User: The target is an AMIN domain-containing protein from Sulfurospirillum.

Target sequence: MEGNTFKLIDDLSFYINQNEITIFTKDTKVRDFLIADPYKVVVDFKKVNSYATRTLDFKKAPFVSATLGDHDDFYRIAILLDGHYRYDIEAFKGGYIIKLK

Starting nanobody binder, numbered sequentially: QVQLQESGGGLVQPGGSLRLSCAASGRTSGIGGEGWFRQAPGKGREFVASIFWRVDFTDYTDSVKGRFTISRDNAKNTMYLQMNNLKPEDTATYYCARASRVKDIGNPNGENHWGQGTQVTVSS

Model: Every structure and outcome here is computed, and none is confirmed by experiment.

User: In the first round, does p.Arg54Ile in the binder's CDR2 weaken or strengthen predicted binding?

Model: Neither; predicted binding is steady. Arg54 makes a backbone hydrogen bond to target Thr5, whereas isoleucine rests against target Tyr15. One contact may offset the other, and the starting design remains the running best.

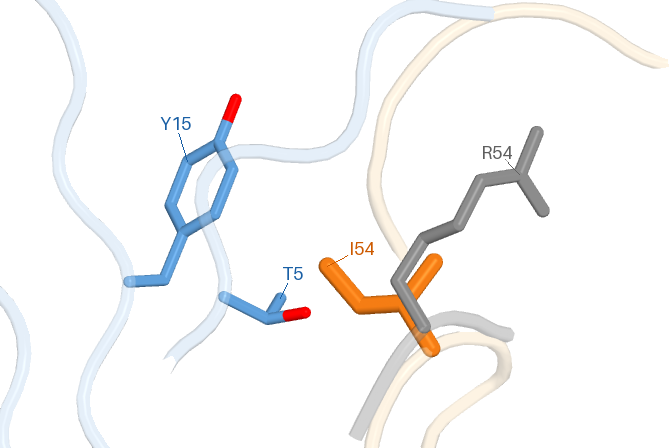
The p.Arg54Ile substitution near target Thr5 and Tyr15, with the old side chain gray, the new one orange and target residues blue. The close-ups each come from a single predicted structure, whose polar contacts are dashed; a bond that most other predictions lack is treated as absent in the text.

User: Would p.Gly106Asn, in CDR3, be preferred over the running best for engaging the target?

Model: No, the running best is predicted to bind better. Gly106 only grazes target Lys93, and with asparagine the binder cannot be placed reliably. The loop may need glycine's small size or backbone flexibility, so glycine stays.

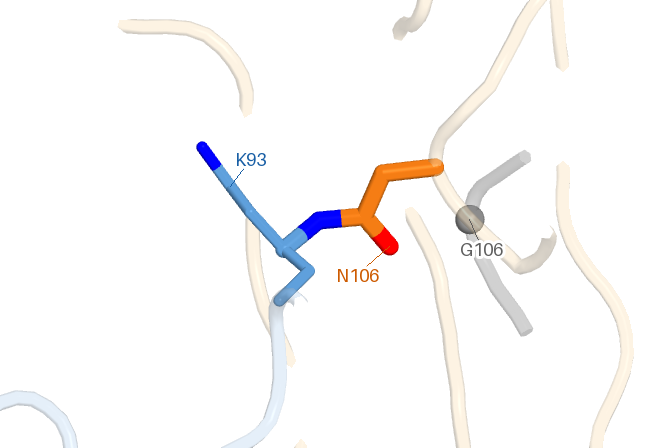
The p.Gly106Asn substitution beside target Lys93.

User: Assess whether p.Gly32Leu with p.Glu34Met, both in CDR1, is likely to gain or lose affinity.

Model: Likely neither; predicted affinity holds. Neither original residue touches the target consistently, nor does Met34. Leu32 reaches target Tyr15 as binder Ile31 leaves it, while binder Phe52 adds target Gly94 and binder Val102 adds target Tyr15 and Thr22. These shifts bring no net benefit, and the pair is set aside.

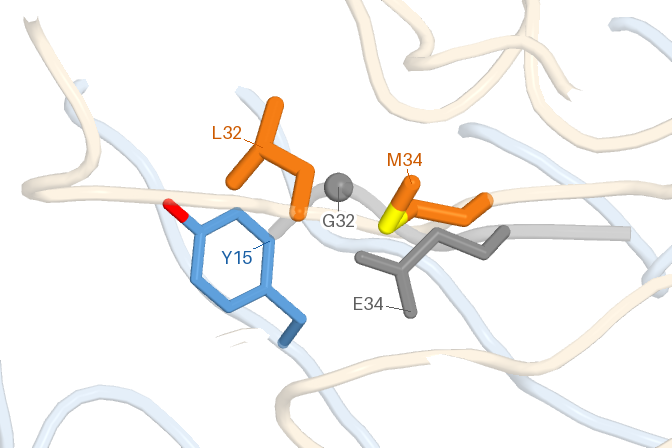
The p.Gly32Leu and p.Glu34Met substitutions, with target Tyr15.

User: State how p.Ile105Tyr, in CDR3, alters the interaction with the target.

Model: The predicted interaction is enhanced. Ile105 merely brushes target Lys93, but tyrosine lies against target Phe24, Phe92 and Gly94. Its broad ring plausibly covers an aromatic patch that isoleucine cannot reach. Binder Phe52 replaces Ile31 against target Tyr15, and binder Arg54 and Val55 settle against target Thr5 and Ser13, respectively. Tyr105 joins the running best.

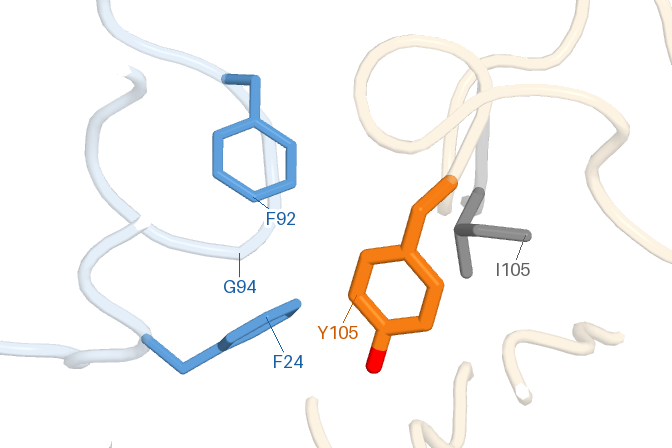
The p.Ile105Tyr substitution with target Phe24, Phe92 and Gly94.

User: Claim: p.Val55Lys in CDR2 with p.Tyr105Glu makes a better binder than the running best. Agree or disagree?

Model: Disagree; it is predicted to bind far worse, with no dependable binding arrangement. Val55 sits against target Thr5, Ser13 and Phe24, and Tyr105 covers the aromatic patch. Putting charges on these largely nonpolar surfaces is probably costly, though either substitution could be responsible. Both are dropped.

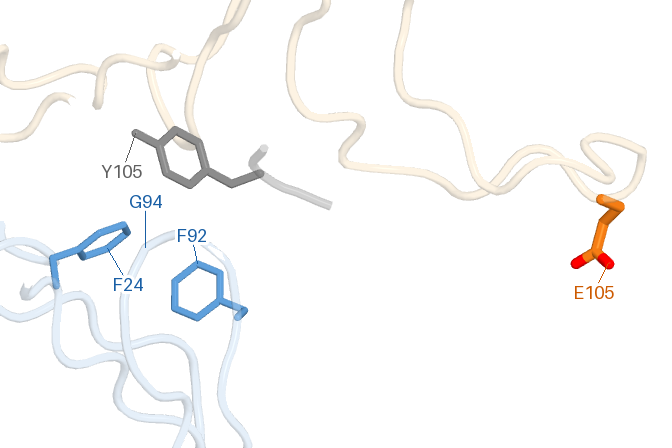
The p.Tyr105Glu substitution, laid onto the earlier design's pose, with target Phe24, Phe92 and Gly94.

User: Classify p.Tyr105Val as affinity-enhancing, affinity-reducing or neutral.

Model: Affinity-reducing, by prediction. Valine gives up tyrosine's contacts with target Phe24, Phe92 and Gly94 and just skims target Lys93. The neighboring contacts largely revert to their starting pattern. Valine resembles the original isoleucine, which suggests that a branched, nonpolar side chain lacks the reach needed here. Tyr105 stays.

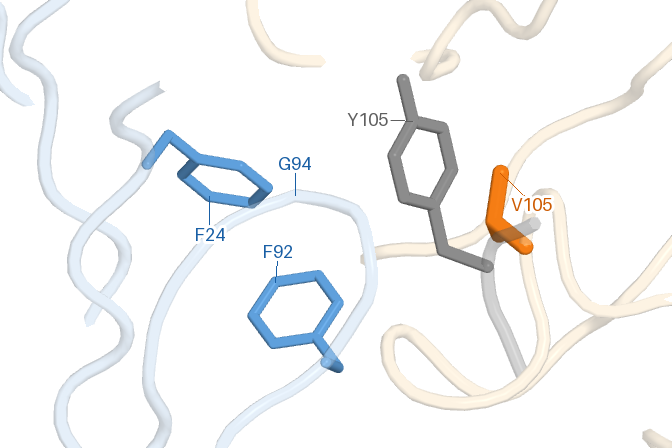
The p.Tyr105Val substitution with target Phe24, Phe92 and Gly94.

User: Does p.Phe57Thr, in CDR2, weaken or strengthen binding?

Model: Neither, in the prediction. Phe57 spans target Phe24, Thr25, Lys26 and Gly94, while threonine retains only Phe24. However, binder Asp59 gains a salt bridge to target Lys26, and both Asp59 and binder Tyr105 meet target Lys93. That may compensate for the smaller side chain and for other lost contacts, including Tyr105's with target Phe24. The running best is unchanged.

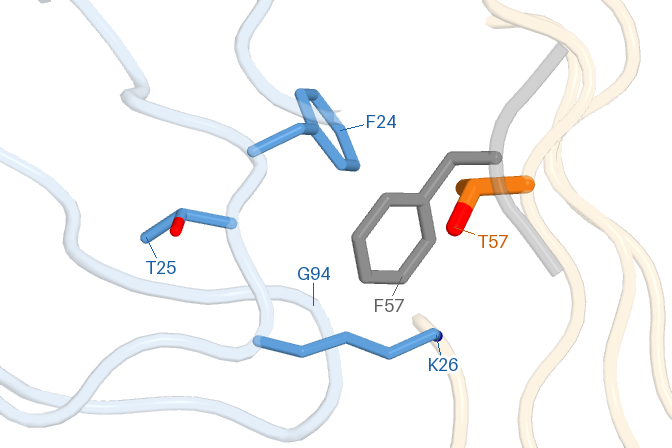
The p.Phe57Thr substitution with target Phe24, Thr25, Lys26 and Gly94.

User: Would p.Val55His be preferred over the running best?

Model: No, the running best is predicted to bind far better. Valine fits against target Thr5, Ser13 and Phe24, whereas histidine leaves the binder's position uncertain. A larger, more polar ring probably suits this spot poorly, so Val55 is retained.

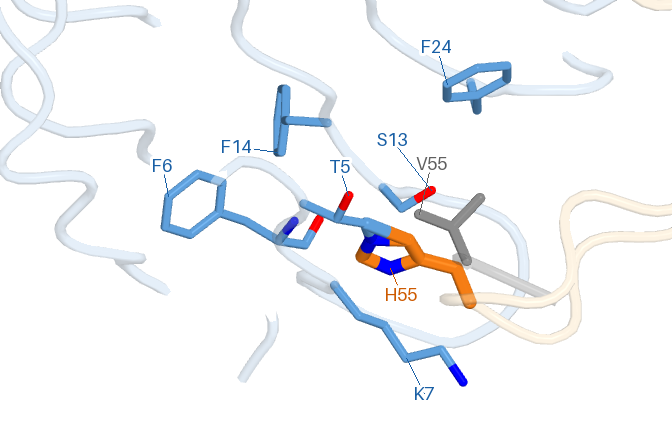
The p.Val55His substitution amid target residues including Thr5, Ser13 and Phe24.

User: Assess whether p.Phe57Leu with p.Tyr105Leu is likely to gain or lose affinity.

Model: Likely to lose a great deal, and no trustworthy complex is predicted. The pair removes two rings that both touch target Phe24 and Gly94. Since position 57 tolerates threonine while position 105 suffers with valine, losing tyrosine is the likelier cause, although neither leucine is tested alone. Neither is kept.

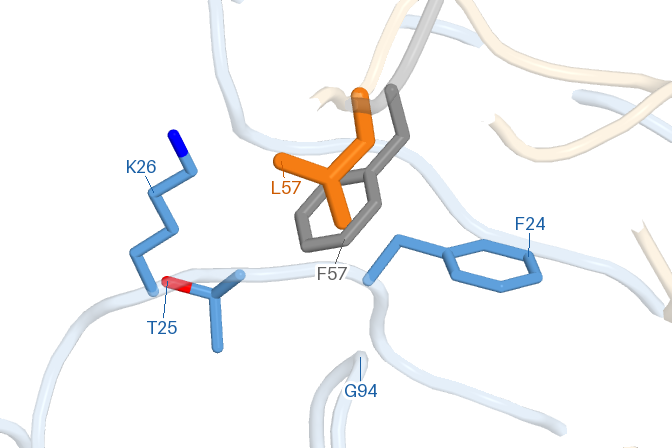
The p.Phe57Leu substitution with target Phe24, Thr25, Lys26 and Gly94.

User: State how p.Arg54Leu with p.Gly106Gln alters the interaction.

Model: The predicted interaction is greatly diminished. In the running best, Arg54 touches target Thr5 and Gly106 lies at the edge of target Lys93; the variant finds no convincing placement. The earlier asparagine result casts suspicion on replacing glycine, but leucine may contribute. The pair is discarded.

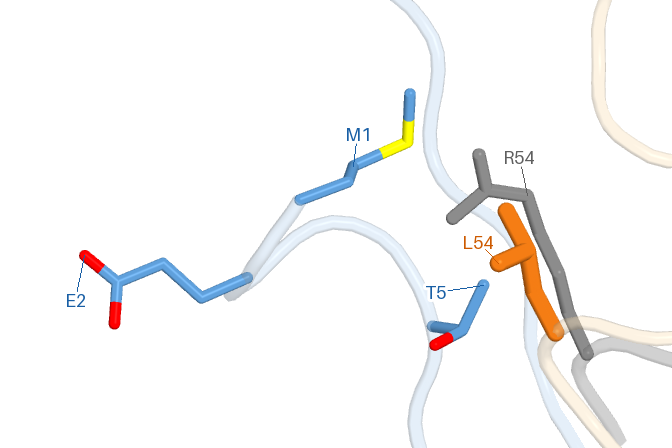
The p.Arg54Leu substitution near target Met1, Glu2 and Thr5.

User: Claim: p.Phe57Trp makes a better binder than the running best. Agree or disagree?

Model: Agree, it is predicted to bind far better. Tryptophan keeps target Phe24, Thr25 and Lys26, trading Gly94 for Asp11. Binder Asp59 forms a salt bridge with target Lys26 and touches Lys93, while binder Tyr105 shifts from target Phe24 to Lys93. Binder Arg54 loses its packing with target Thr5.

Threonine at 57 brings the same salt bridge without an overall gain, so the advantage probably comes from having both that bridge and a broad ring against the target. Trp57 is carried forward.

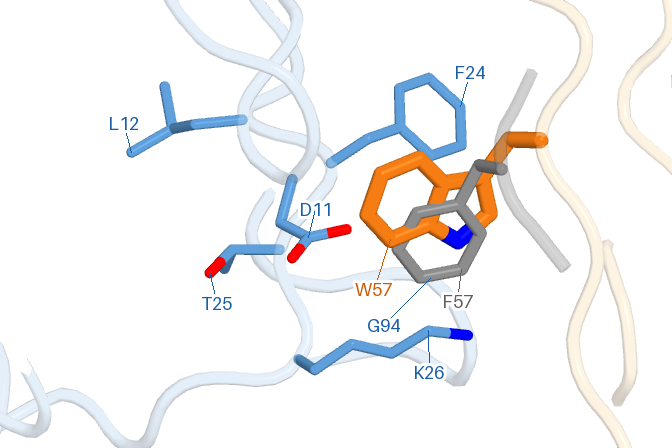
The p.Phe57Trp substitution with target residues including Asp11, Phe24, Thr25 and Lys26.

User: Classify p.Tyr105Gln as affinity-enhancing, affinity-reducing or neutral.

Model: Strongly affinity-reducing, as modelled. Tyr105 now rests on target Phe92, Lys93 and Gly94, but glutamine makes only glancing contact with target Phe24, Phe92 and Lys93. Binder Asp59 also loses target Lys93. A flexible, polar side chain seems a poor replacement for the flat ring, and tyrosine remains.

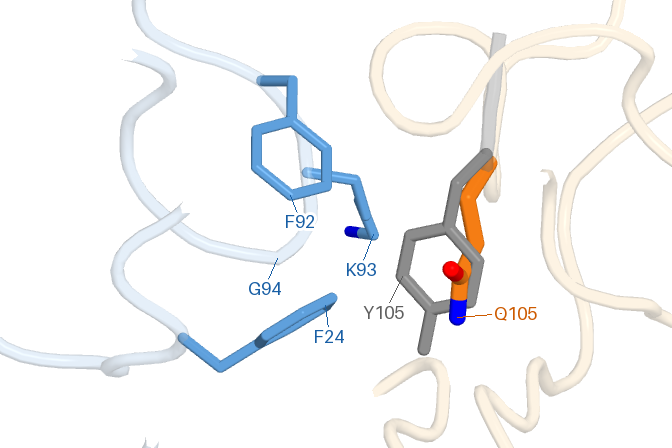
The p.Tyr105Gln substitution with target Phe24, Phe92, Lys93 and Gly94.

User: Does p.Gly106Arg weaken or strengthen binding?

Model: It weakens predicted binding sharply. Glycine's faint contact with target Lys93 gives way to an unresolved binding mode. Repulsion between arginine and lysine is possible, but uncharged asparagine also fares badly, so limited room or a need for glycine's backbone shape fits better. Gly106 stays.

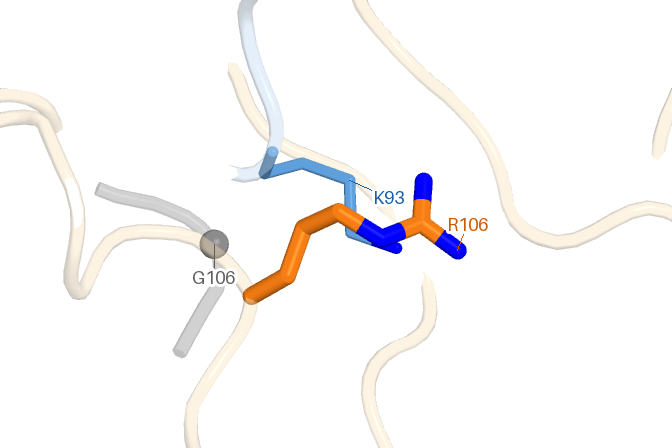
The p.Gly106Arg substitution, laid onto the earlier design's pose, beside target Lys93.

User: Would p.Ser50Glu with p.Asp59Asn, both in CDR2, be preferred over the running best?

Model: No, the running best is predicted to bind far better, and the variant has no reliable fit. Ser50 lightly touches target Lys93, while Asp59 contacts that lysine and pairs with target Lys26. Asparagine removes the charge behind the salt bridge, and glutamate may crowd the space serine occupies. Their effects cannot be separated, and both are dropped.

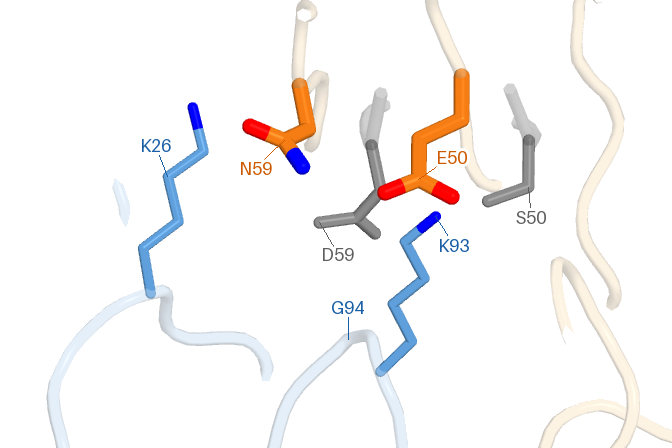
The p.Ser50Glu and p.Asp59Asn substitutions with target Lys26, Lys93 and Gly94.

User: Assess whether p.Arg54Glu with p.Lys103Arg, in CDR3, is likely to gain or lose affinity.

Model: Likely to gain, according to the prediction. At this stage Arg54 forms a salt bridge with target Glu2 and touches Tyr15, whereas glutamate only brushes target Thr5 and Tyr15. Lys103 hovers near target Glu90, Phe92 and Ile97, and arginine forms a salt bridge with Glu90. Arginine's longer reach and spread-out charge could explain the gain, but neither substitution is isolated. Both enter the running best.

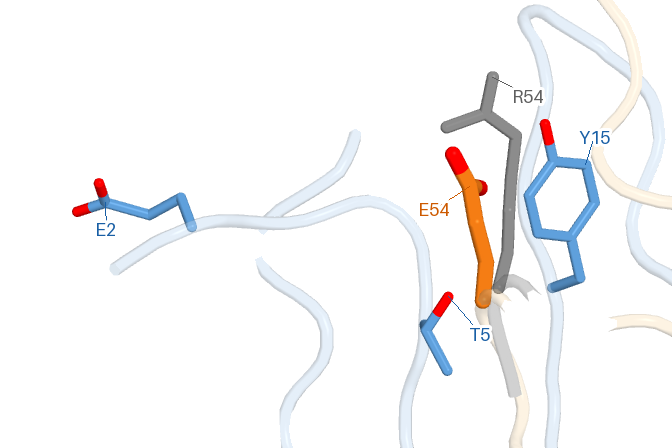
The p.Arg54Glu substitution near target Glu2, Thr5 and Tyr15.

User: State how p.Glu54Ile alters the interaction.

Model: The predicted interaction is greatly diminished. Isoleucine sits more firmly against target Thr5 and Tyr15 than glutamate does, and binder Arg103 gains a salt bridge to target Glu20, so the contacts do not explain the loss. Isoleucine is neutral against arginine in the starting design, showing that the comparison depends on the residue replaced and perhaps its surroundings. Glu54 stays.

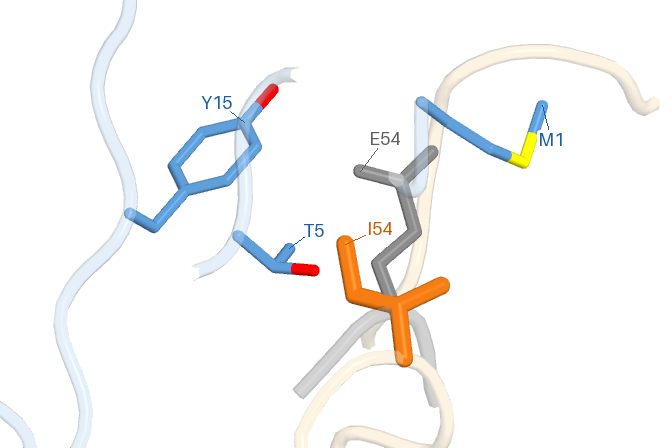
The p.Glu54Ile substitution near target Met1, Thr5 and Tyr15.

User: Claim: p.Phe52Tyr with p.Thr58Ser, both in CDR2, makes a better binder. Agree or disagree?

Model: Disagree; it is predicted to bind far worse. Phe52 touches target Tyr15 and Phe24, but tyrosine keeps only Phe24. Serine preserves Thr58's backbone hydrogen bond to target Lys26, and binder Arg103 again gains target Glu20. Tyrosine's hydroxyl may sit badly between the aromatic rings, though serine could share the blame. Neither is adopted.

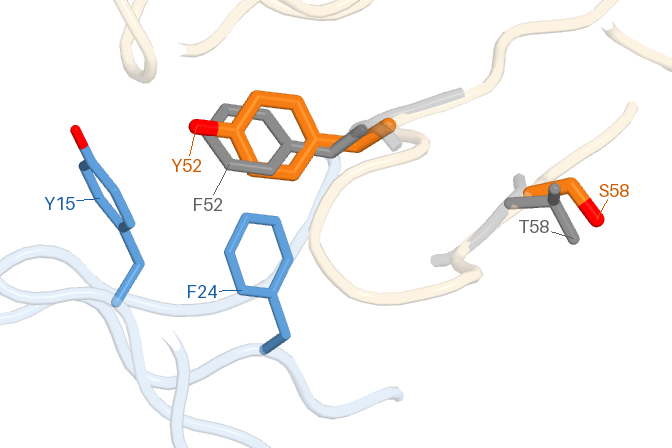
The p.Phe52Tyr and p.Thr58Ser substitutions with target Tyr15 and Phe24.

User: Classify p.Thr58Val as affinity-enhancing, affinity-reducing or neutral.

Model: Neutral, by prediction. The backbone hydrogen bond to target Lys26 disappears, and valine makes no lasting target contact. That bond appears dispensable here, perhaps because binder Trp57 and Asp59 also engage Lys26. With nothing gained, the running best keeps Thr58.

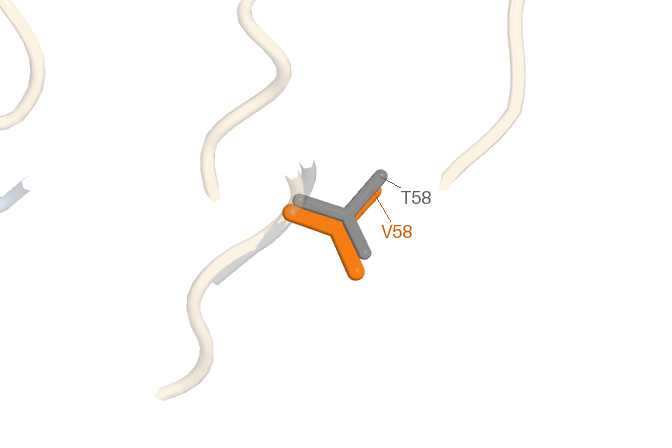
The p.Thr58Val substitution, with no target residue close enough to be drawn.

User: Does p.Val55Met with p.Asp59Glu weaken or strengthen binding?

Model: The pair weakens predicted binding. Methionine keeps valine's contacts with target Thr5, Tyr15 and Phe24 and adds Ser13. Glutamate preserves the salt bridge to target Lys26 and the contact with Lys93. Nothing in these contacts accounts for the decline, though either longer side chain might fit less comfortably. Both are left out.

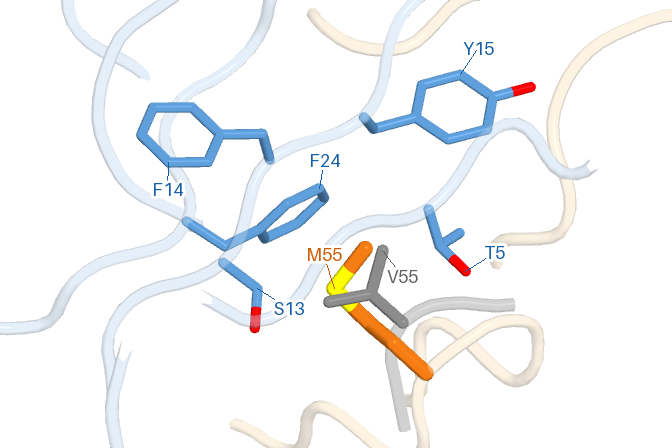
The p.Val55Met substitution amid target residues including Thr5, Ser13, Tyr15 and Phe24.

User: Which design is best overall?

Model: The one carrying p.Arg54Glu, p.Phe57Trp, p.Lys103Arg and p.Ile105Tyr. It is predicted to bind far better than the starting design, with a confidently modelled interface.

Final sequence: QVQLQESGGGLVQPGGSLRLSCAASGRTSGIGGEGWFRQAPGKGREFVASIFWEVDWTDYTDSVKGRFTISRDNAKNTMYLQMNNLKPEDTATYYCARASRVRDYGNPNGENHWGQGTQVTVSS

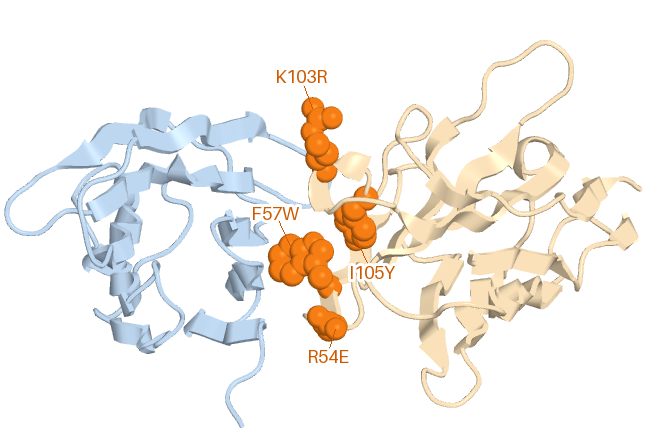
The final complex, with the target pale blue, the binder pale orange and side chains that differ from the start as orange spheres.

User: What does this target want from a binder?

Model: The predictions favor broad rings over the target's aromatic surface, flanked by salt bridges. The clearest preferences are binder Trp57, against target Asp11, Phe24, Thr25 and Lys26, and binder Tyr105, against target Phe92, Lys93 and Gly94. Nonpolar binder residues complete the cover: Phe52 and compact Val55 meet target Tyr15 and Phe24, Val102 meets target Tyr15, Thr22, Phe92 and Ile97, and framework Phe47 meets target Lys93.

The favored design pairs binder Asp59 with target Lys26 and binder Arg103 with target Glu90, although neither charge is tested alone. At binder position 54, glutamate is preferred to isoleucine for reasons the contacts leave open, while position 58 tolerates valine.

The predictions argue against replacing binder Gly106, removing the ring at 105 or placing histidine at 55. Paired substitutions also suggest caution with tyrosine at 52, longer side chains at 55 and changes to Ser50 or Asp59. Extra contacts alone do not guarantee better predicted binding.